Tuning a minibinder against a bacterial NADH-ubiquinone oxidoreductase domain

The target was a bacterial protein containing the iron-sulphur binding domain of the 51 kDa subunit of NADH-ubiquinone oxidoreductase. The site was a largely helical surface, formed by two stretches of the chain and their adjoining loops.

Target sequence: MDEHSCMVDVARYFMEFCMSESCGKCVPCRVGTAEMYELLSRIVQGRANSADMALLQELCEVVKYTSLCGLGQAAPNPVLSTIKYFEPEYLAHIVDHVCPAGQCQFEAVIQEVQS

The starting 83-residue binder: PSIREVKRRLRRELERNGIEVELHPGKGSEGKNAIMVMFPPKPEDEEKVRIIKEIVRRIARESNWEVDINEMPRFLMIIVVQQ

A model of the two together, with the target as the first chain:
């Protein structure tokens, strides 16, 4: 069965695309897409906590409503949609440190703490 | 209709139009079944994007599923959700 993909990683890949398509002139778009990408990366790598999730959602709202360009106004929407419709996948990464699709390679939290 | 049936209809109709997309079924929020449709269009794919949207909207309507479309110049993501 190959019909399952990690929805968080899809959102992260989309944000990487948005970063590359930003013309860089609109600060919310340029800075916001990079920050959203970093937060999504933290989630798929098992480095995120509930505060990062809350910050991601707040950042999506800020970028959406303060961007002057169409890219920045639209870029948060796939992230918000995946959170809305696939919230259990986000929580699995953040709370359980598990990727339900088996796709993400998590950093070992125990190893980082002991160093 | 079941998530398998909706996915199969989506794939069949898109293939009939010579269009290949990624179909990612999943169990979503509140236990509702959902399918994510992904298509990264090239510049020449403007007409394909129109056709994808038309097919997905029609099948979702016929199946009584909800549609959420996120369209960007080089990225199309559609989520269809069982009600």

This binder laid a four-stranded sheet across the target's Met7, Val10, Phe14, Pro78, Tyr85 and Phe86, with hydrogen bonds to residues including Ser81 and Tyr85. Each step edited the best design so far, called the parent sequence. All structures and binding effects here are model predictions, and experiments might show something different.

1. Together, E66Y, D68N and M72W reduced predicted affinity. In the parent sequence, the binder's Glu66 and Asp68 hydrogen-bonded to the target's Tyr85 and Ser81, while Met72 lay against target Phe14, Leu71 and Ala74. The variant could not be placed reliably. Altered hydrogen bonding or a bulky indole might have been responsible, but the effects could not be separated.

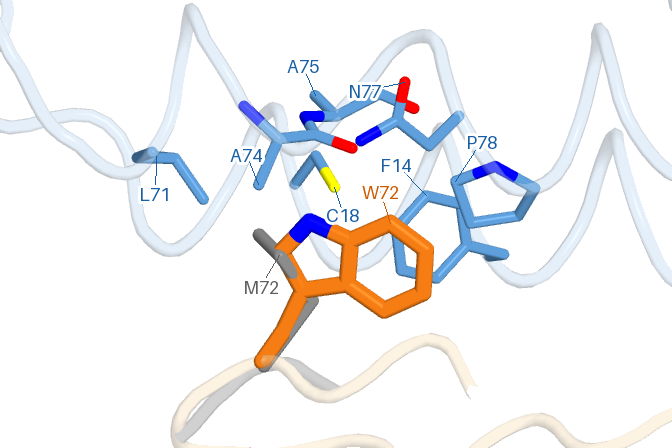
M72W near target Phe14, Leu71 and Ala74, with the variant overlaid on the parent's pose (old side chain gray, new one orange, target residues blue). Dashes in these pictures mark polar contacts in a single prediction; some don't hold up in repeat predictions, and the text doesn't count them.

2. Of the parent sequence and the K27F, D68L, N70L variant, the better predicted binder was the parent, by a wide margin. Binder Lys27 had no regular partner, but Asp68 and Asn70 both hydrogen-bonded to target Ser81, which leucine side chains cannot do. That loss was a plausible cause, although no trustworthy pose emerged to support it.

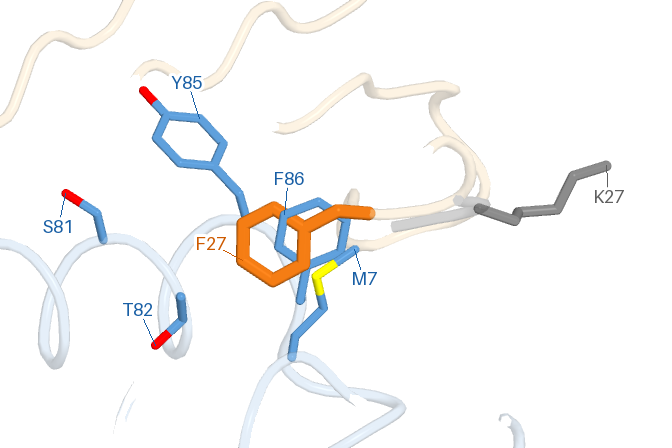
K27F overlaid on the parent's pose, with target Met7, Tyr85 and Phe86.

3. Binding was modelled for G26R, which helped greatly. Gly26, on the binder's first strand, had only grazed target Phe86. Arginine lay against the target's Met7 and Phe86, hydrogen-bonded to the Ser5 backbone and formed a salt bridge with Glu89. Its long aliphatic stem and charged tip apparently suited a hydrophobic patch with a polar rim, outweighing binder His24's lost hydrogen bond to Ser5. The edit was carried forward.

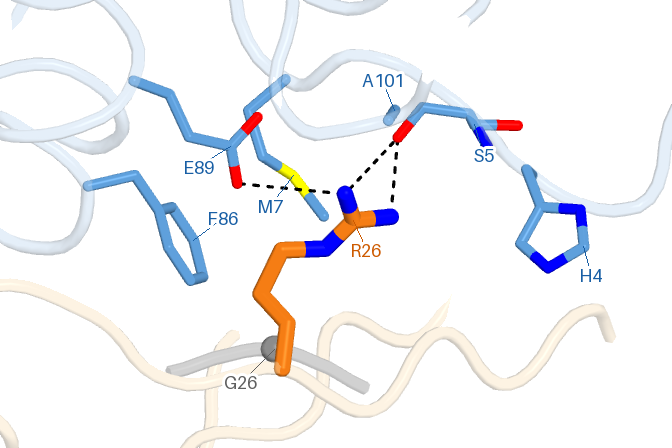
G26R with target Ser5, Met7, Phe86 and Glu89.

4. Per the model, N70L probably lowered affinity. On the binder's third strand, leucine kept asparagine's contact with target Pro78 and added Asn77, but gave up the hydrogen bond to Ser81. The extra nonpolar contact seemed a poor exchange for a partner to that hydroxyl.

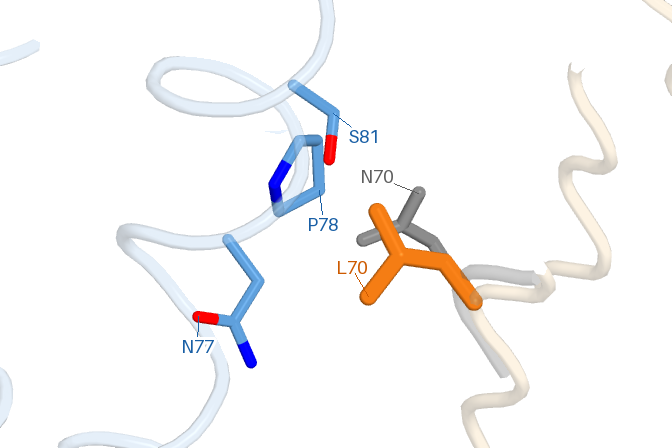
N70L with target Asn77, Pro78 and Ser81.

5. Next came I3L, N17H and M36L. Relative to the parent sequence, predicted affinity was lowered. Positions 3 and 17, in the binder's first helix, had no lasting target contact before or after. On the second strand, Leu36 kept methionine's contact with target Met7 but lost Val10, and binder Met77 left target Thr82. Thinner packing may have mattered, though no single edit could be blamed.

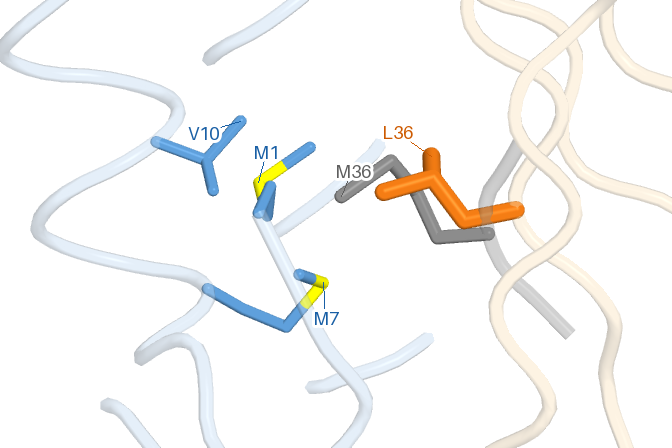
M36L with target Met1, Met7 and Val10.

6. Benchmarked against the parent sequence, the E47R variant came out about equal for predicted binding. Neither side chain engaged the target from this position in the binder's second helix, which probably explained why reversing the charge mattered so little. Glu47 stayed.

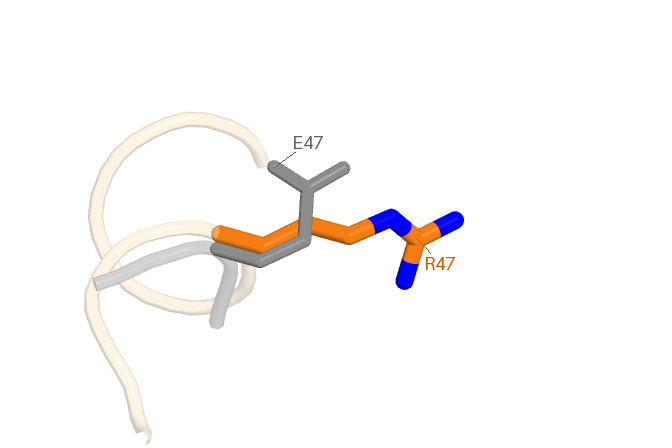
E47R, with no target residue near enough to be drawn.

7. The combination of E22K, R74N and F75K enhanced predicted affinity. Binder position 22 remained out of contact, and loop position 74 still only brushed target Phe17. On the fourth strand, Lys75 kept phenylalanine's contacts with target Phe14 and Phe17 and added Tyr13, perhaps because a flexible chain could lie along all three rings. Binder Met38 also reached Tyr13, and Met72 reached Phe17. This step could not apportion the credit, and all three edits were kept.

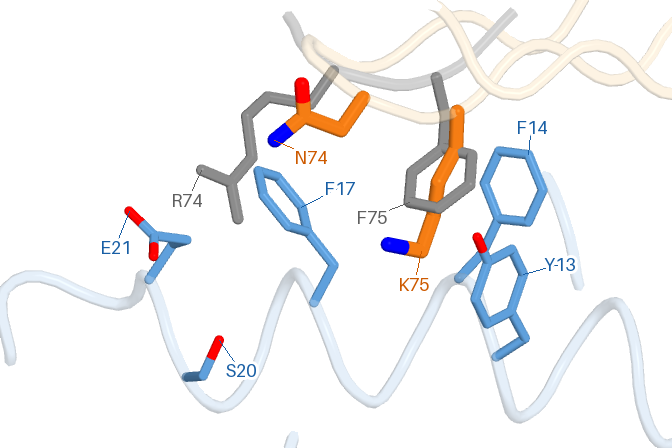
F75K and R74N with target Tyr13, Phe14 and Phe17.

8. Between the parent sequence and the G28R variant, the model strongly preferred the parent. Binder Gly28 had only skimmed the target's Tyr85, Phe86 and Pro88. Arginine packed against the first two and hydrogen-bonded to the Tyr85 backbone, but neighbouring binder Ser29 lost its bonds to the backbone of target Lys84 and Tyr85. Glycine's small size or conformational freedom probably allowed Ser29 to sit properly.

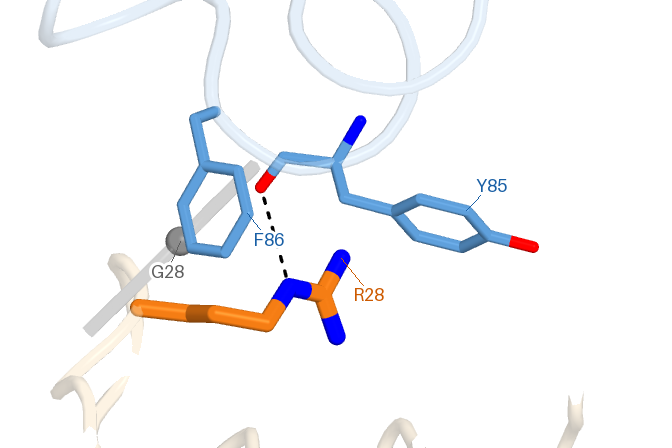
G28R with target Tyr85 and Phe86.

9. Binding was computed for N74H, which neither helped nor hurt appreciably. Histidine lost asparagine's glancing contact with target Phe17, while binder Lys75 gained a hydrogen bond to target Tyr13. This loop side chain seemed to contribute little, and Asn74 was retained.

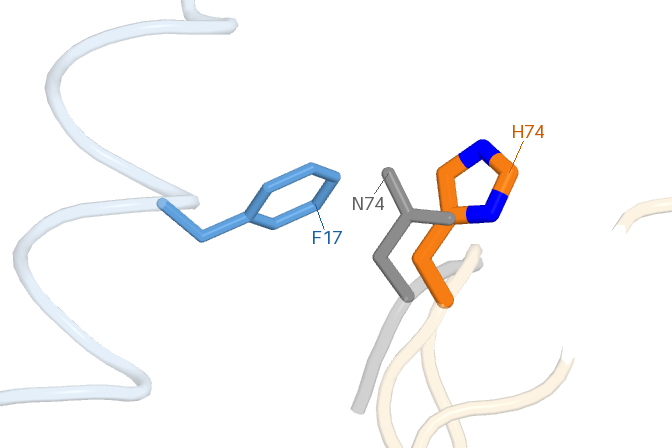
N74H with target Phe17.

10. According to the model, M36L alone probably left affinity about the same. In this parent sequence, binder Met36 packed only against target Met7, and leucine did likewise. Binder Met38 and Ile79 shed some contacts at no evident cost. Either hydrophobic side chain appeared adequate, so the loss in step 5 may have reflected the other edits or the earlier background. Met36 stayed.

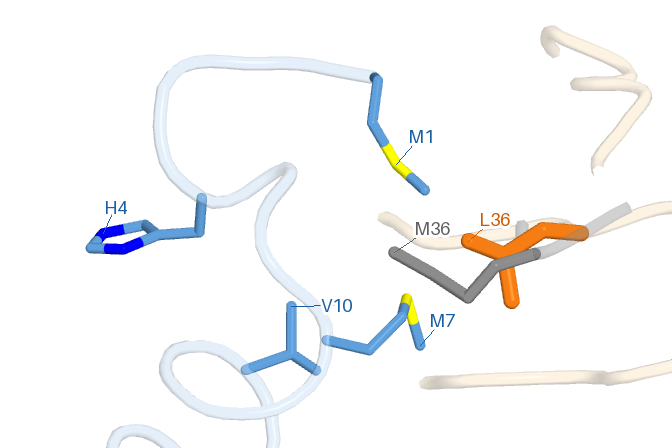
M36L with target His4, Met7 and Val10.

11. The next edit was P40E. Compared with the parent sequence, predicted affinity was raised. Pro40, in the loop after the binder's second strand, had scarcely reached target Tyr13. Glutamate packed against that ring and hydrogen-bonded to both Tyr13 and target His4. A carboxylate can accept bonds from a phenol and an imidazole, which likely explained the gain. Glu40 was carried forward.

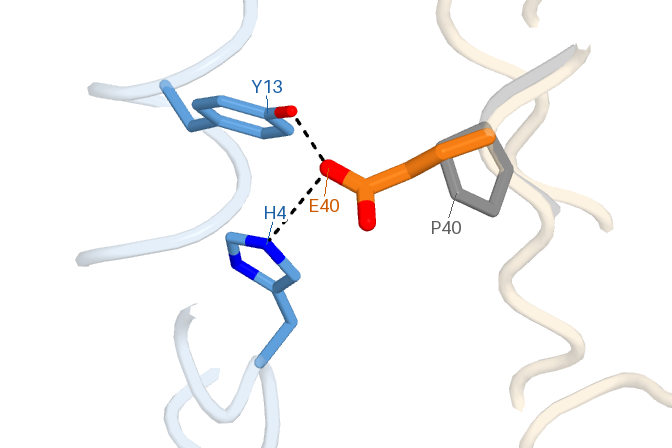
P40E with target His4 and Tyr13.

12. Set against the parent sequence, the M38W variant ranked lower for predicted binding. Binder Met38 had fitted against the target's His4, Tyr13 and Phe14. Tryptophan kept the latter two and traded His4 for Met1 and Val10. Some contacts formed elsewhere, but binder Arg26 stopped packing against target Glu89, and Ser29 lost its bond to the target's Lys84 backbone. The larger ring may have nudged the sheet out of position.

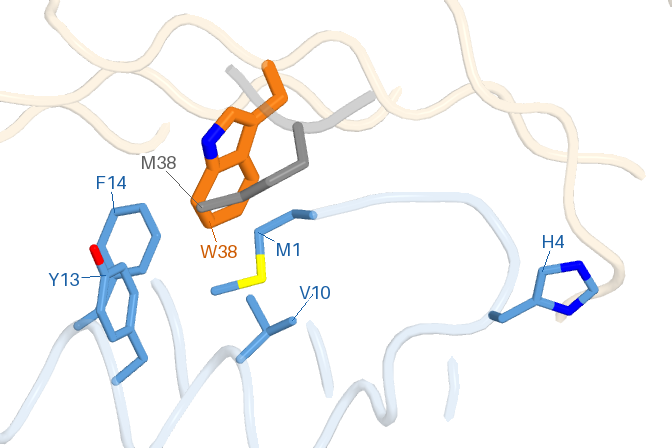
M38W with target His4, Val10, Tyr13 and Phe14.

13. The L76W edit sharply reduced predicted affinity. Both side chains made only marginal contact with target Phe14, so the local contacts did not explain it. Farther off, the binder's His24, Arg26 and Ser29 lost packing against target Ser5, Glu89 and Tyr85, respectively. Tryptophan may have disturbed the binder's own fold.

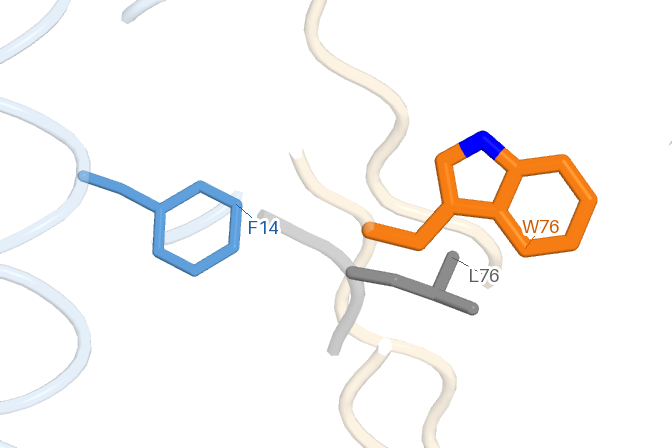
L76W with target Phe14.

14. Of the parent sequence and the R26F, M36L, N70G variant, the parent was by far the better predicted binder. The variant had no dependable pose. Phenylalanine could not reproduce binder Arg26's bonds to target Ser5 and Glu89, and glycine could not replace Asn70's bond to Ser81. Since M36L alone had been tolerated, these polar losses were the likelier causes.

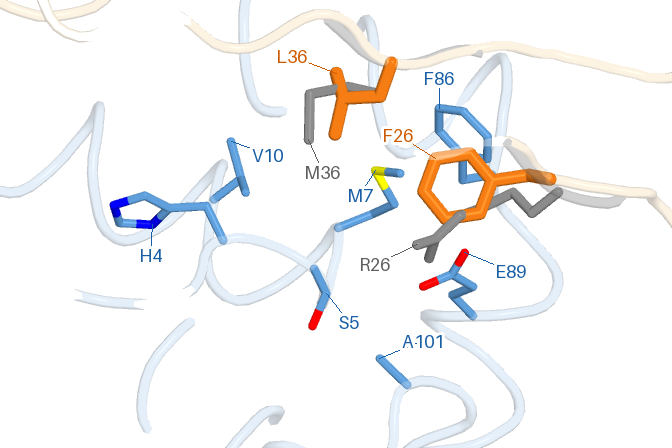
R26F and M36L overlaid on the parent's pose, with target Ser5, Met7, Val10, Phe86 and Glu89.

15. Binding was modelled for S29M, which hurt it. Binder Ser29 had hydrogen-bonded to the target backbone from Lys84 through Glu87. Methionine kept only the main-chain bond to Tyr85, and added packing against Glu87 and Pro88. Binder Glu40 also lost its bond to target His4. A small hydroxyl seemed better suited to this exposed backbone than a long nonpolar chain.

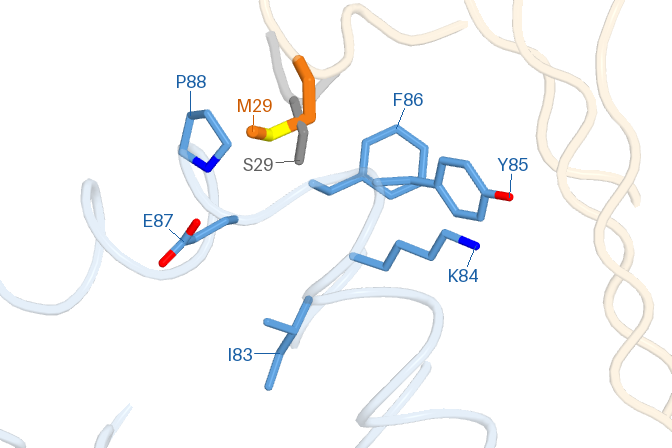
S29M with target Lys84, Tyr85, Phe86, Glu87 and Pro88.

16. Per the model, K75F probably lowered affinity. Restoring the binder's original phenylalanine kept contact with target Phe14 but lost Tyr13 and Phe17, and binder Glu40's bond to target His4 disappeared. This isolated reversal suggested that lysine had contributed in step 7, probably by spanning the aromatic cluster better than a rigid ring.

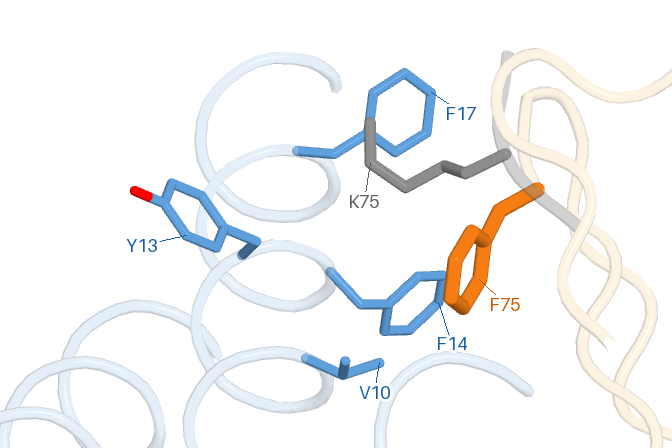
K75F with target Tyr13, Phe14 and Phe17.

17. Now consider M36Q, K75R and L76F. Relative to the parent sequence, predicted affinity fell steeply. Binder Arg75 kept lysine's three aromatic contacts, and added a salt bridge to target Glu16 and a bond to the Tyr13 backbone. However, polar Gln36 lost firm packing against target Met7, while Phe76, like leucine, hardly met target Phe14. The binder's first strand lost contacts too, echoing L76W. Positions 36 and 76 were thus suspects, but no edit was isolated.

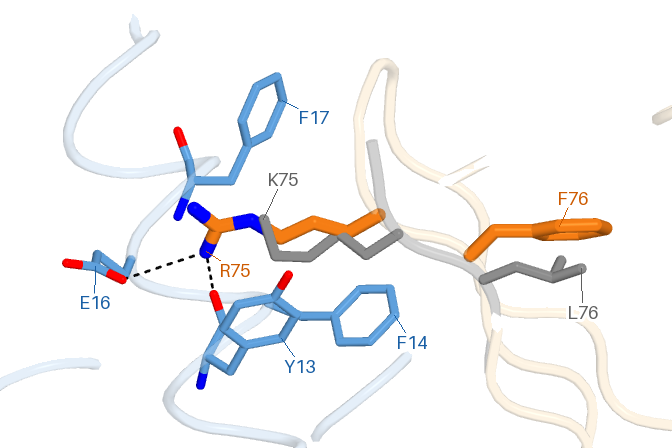
K75R and L76F with target Tyr13, Phe14, Glu16 and Phe17.

The best design was the one from step 11, carrying E22K, G26R, P40E, R74N and F75K. It was predicted to bind far better than the starting design, with a confidently modelled interface.

Final sequence: PSIREVKRRLRRELERNGIEVKLHPRKGSEGKNAIMVMFEPKPEDEEKVRIIKEIVRRIARESNWEVDINEMPNKLMIIVVQQ

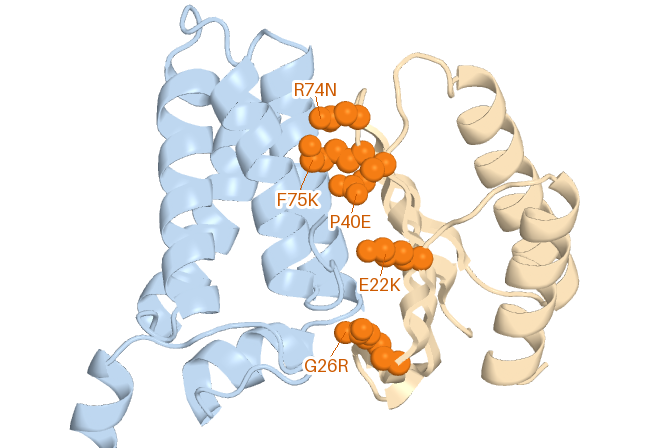
The final complex, with the target pale blue, the binder pale orange and side chains that differ from the start as orange spheres.

For this target, the predictions favored a hydrophobic sheet face held by well-placed polar groups. The binder's Ala34, Met36, Met38, Met72, Met77, Ile79 and Val81 covered the target's nonpolar surface, with leucine acceptable at 36. Around them, the model preferred arginine at 26 to reach target Ser5 and Glu89, glutamate at 40 for His4 and Tyr13, and a flexible lysine at 75 across Tyr13, Phe14 and Phe17. It also favored Gly28 and Ser29 beside the target backbone around Tyr85, and Asn70 as a partner for Ser81. Binder Glu66 and Asp68 bonded to target Tyr85 and Ser81, though neither was tested alone. The predictions argued against bulky side chains at 28, 38 and 76, and against trading the hydrogen bonds at 29 and 70 for extra hydrophobic contact.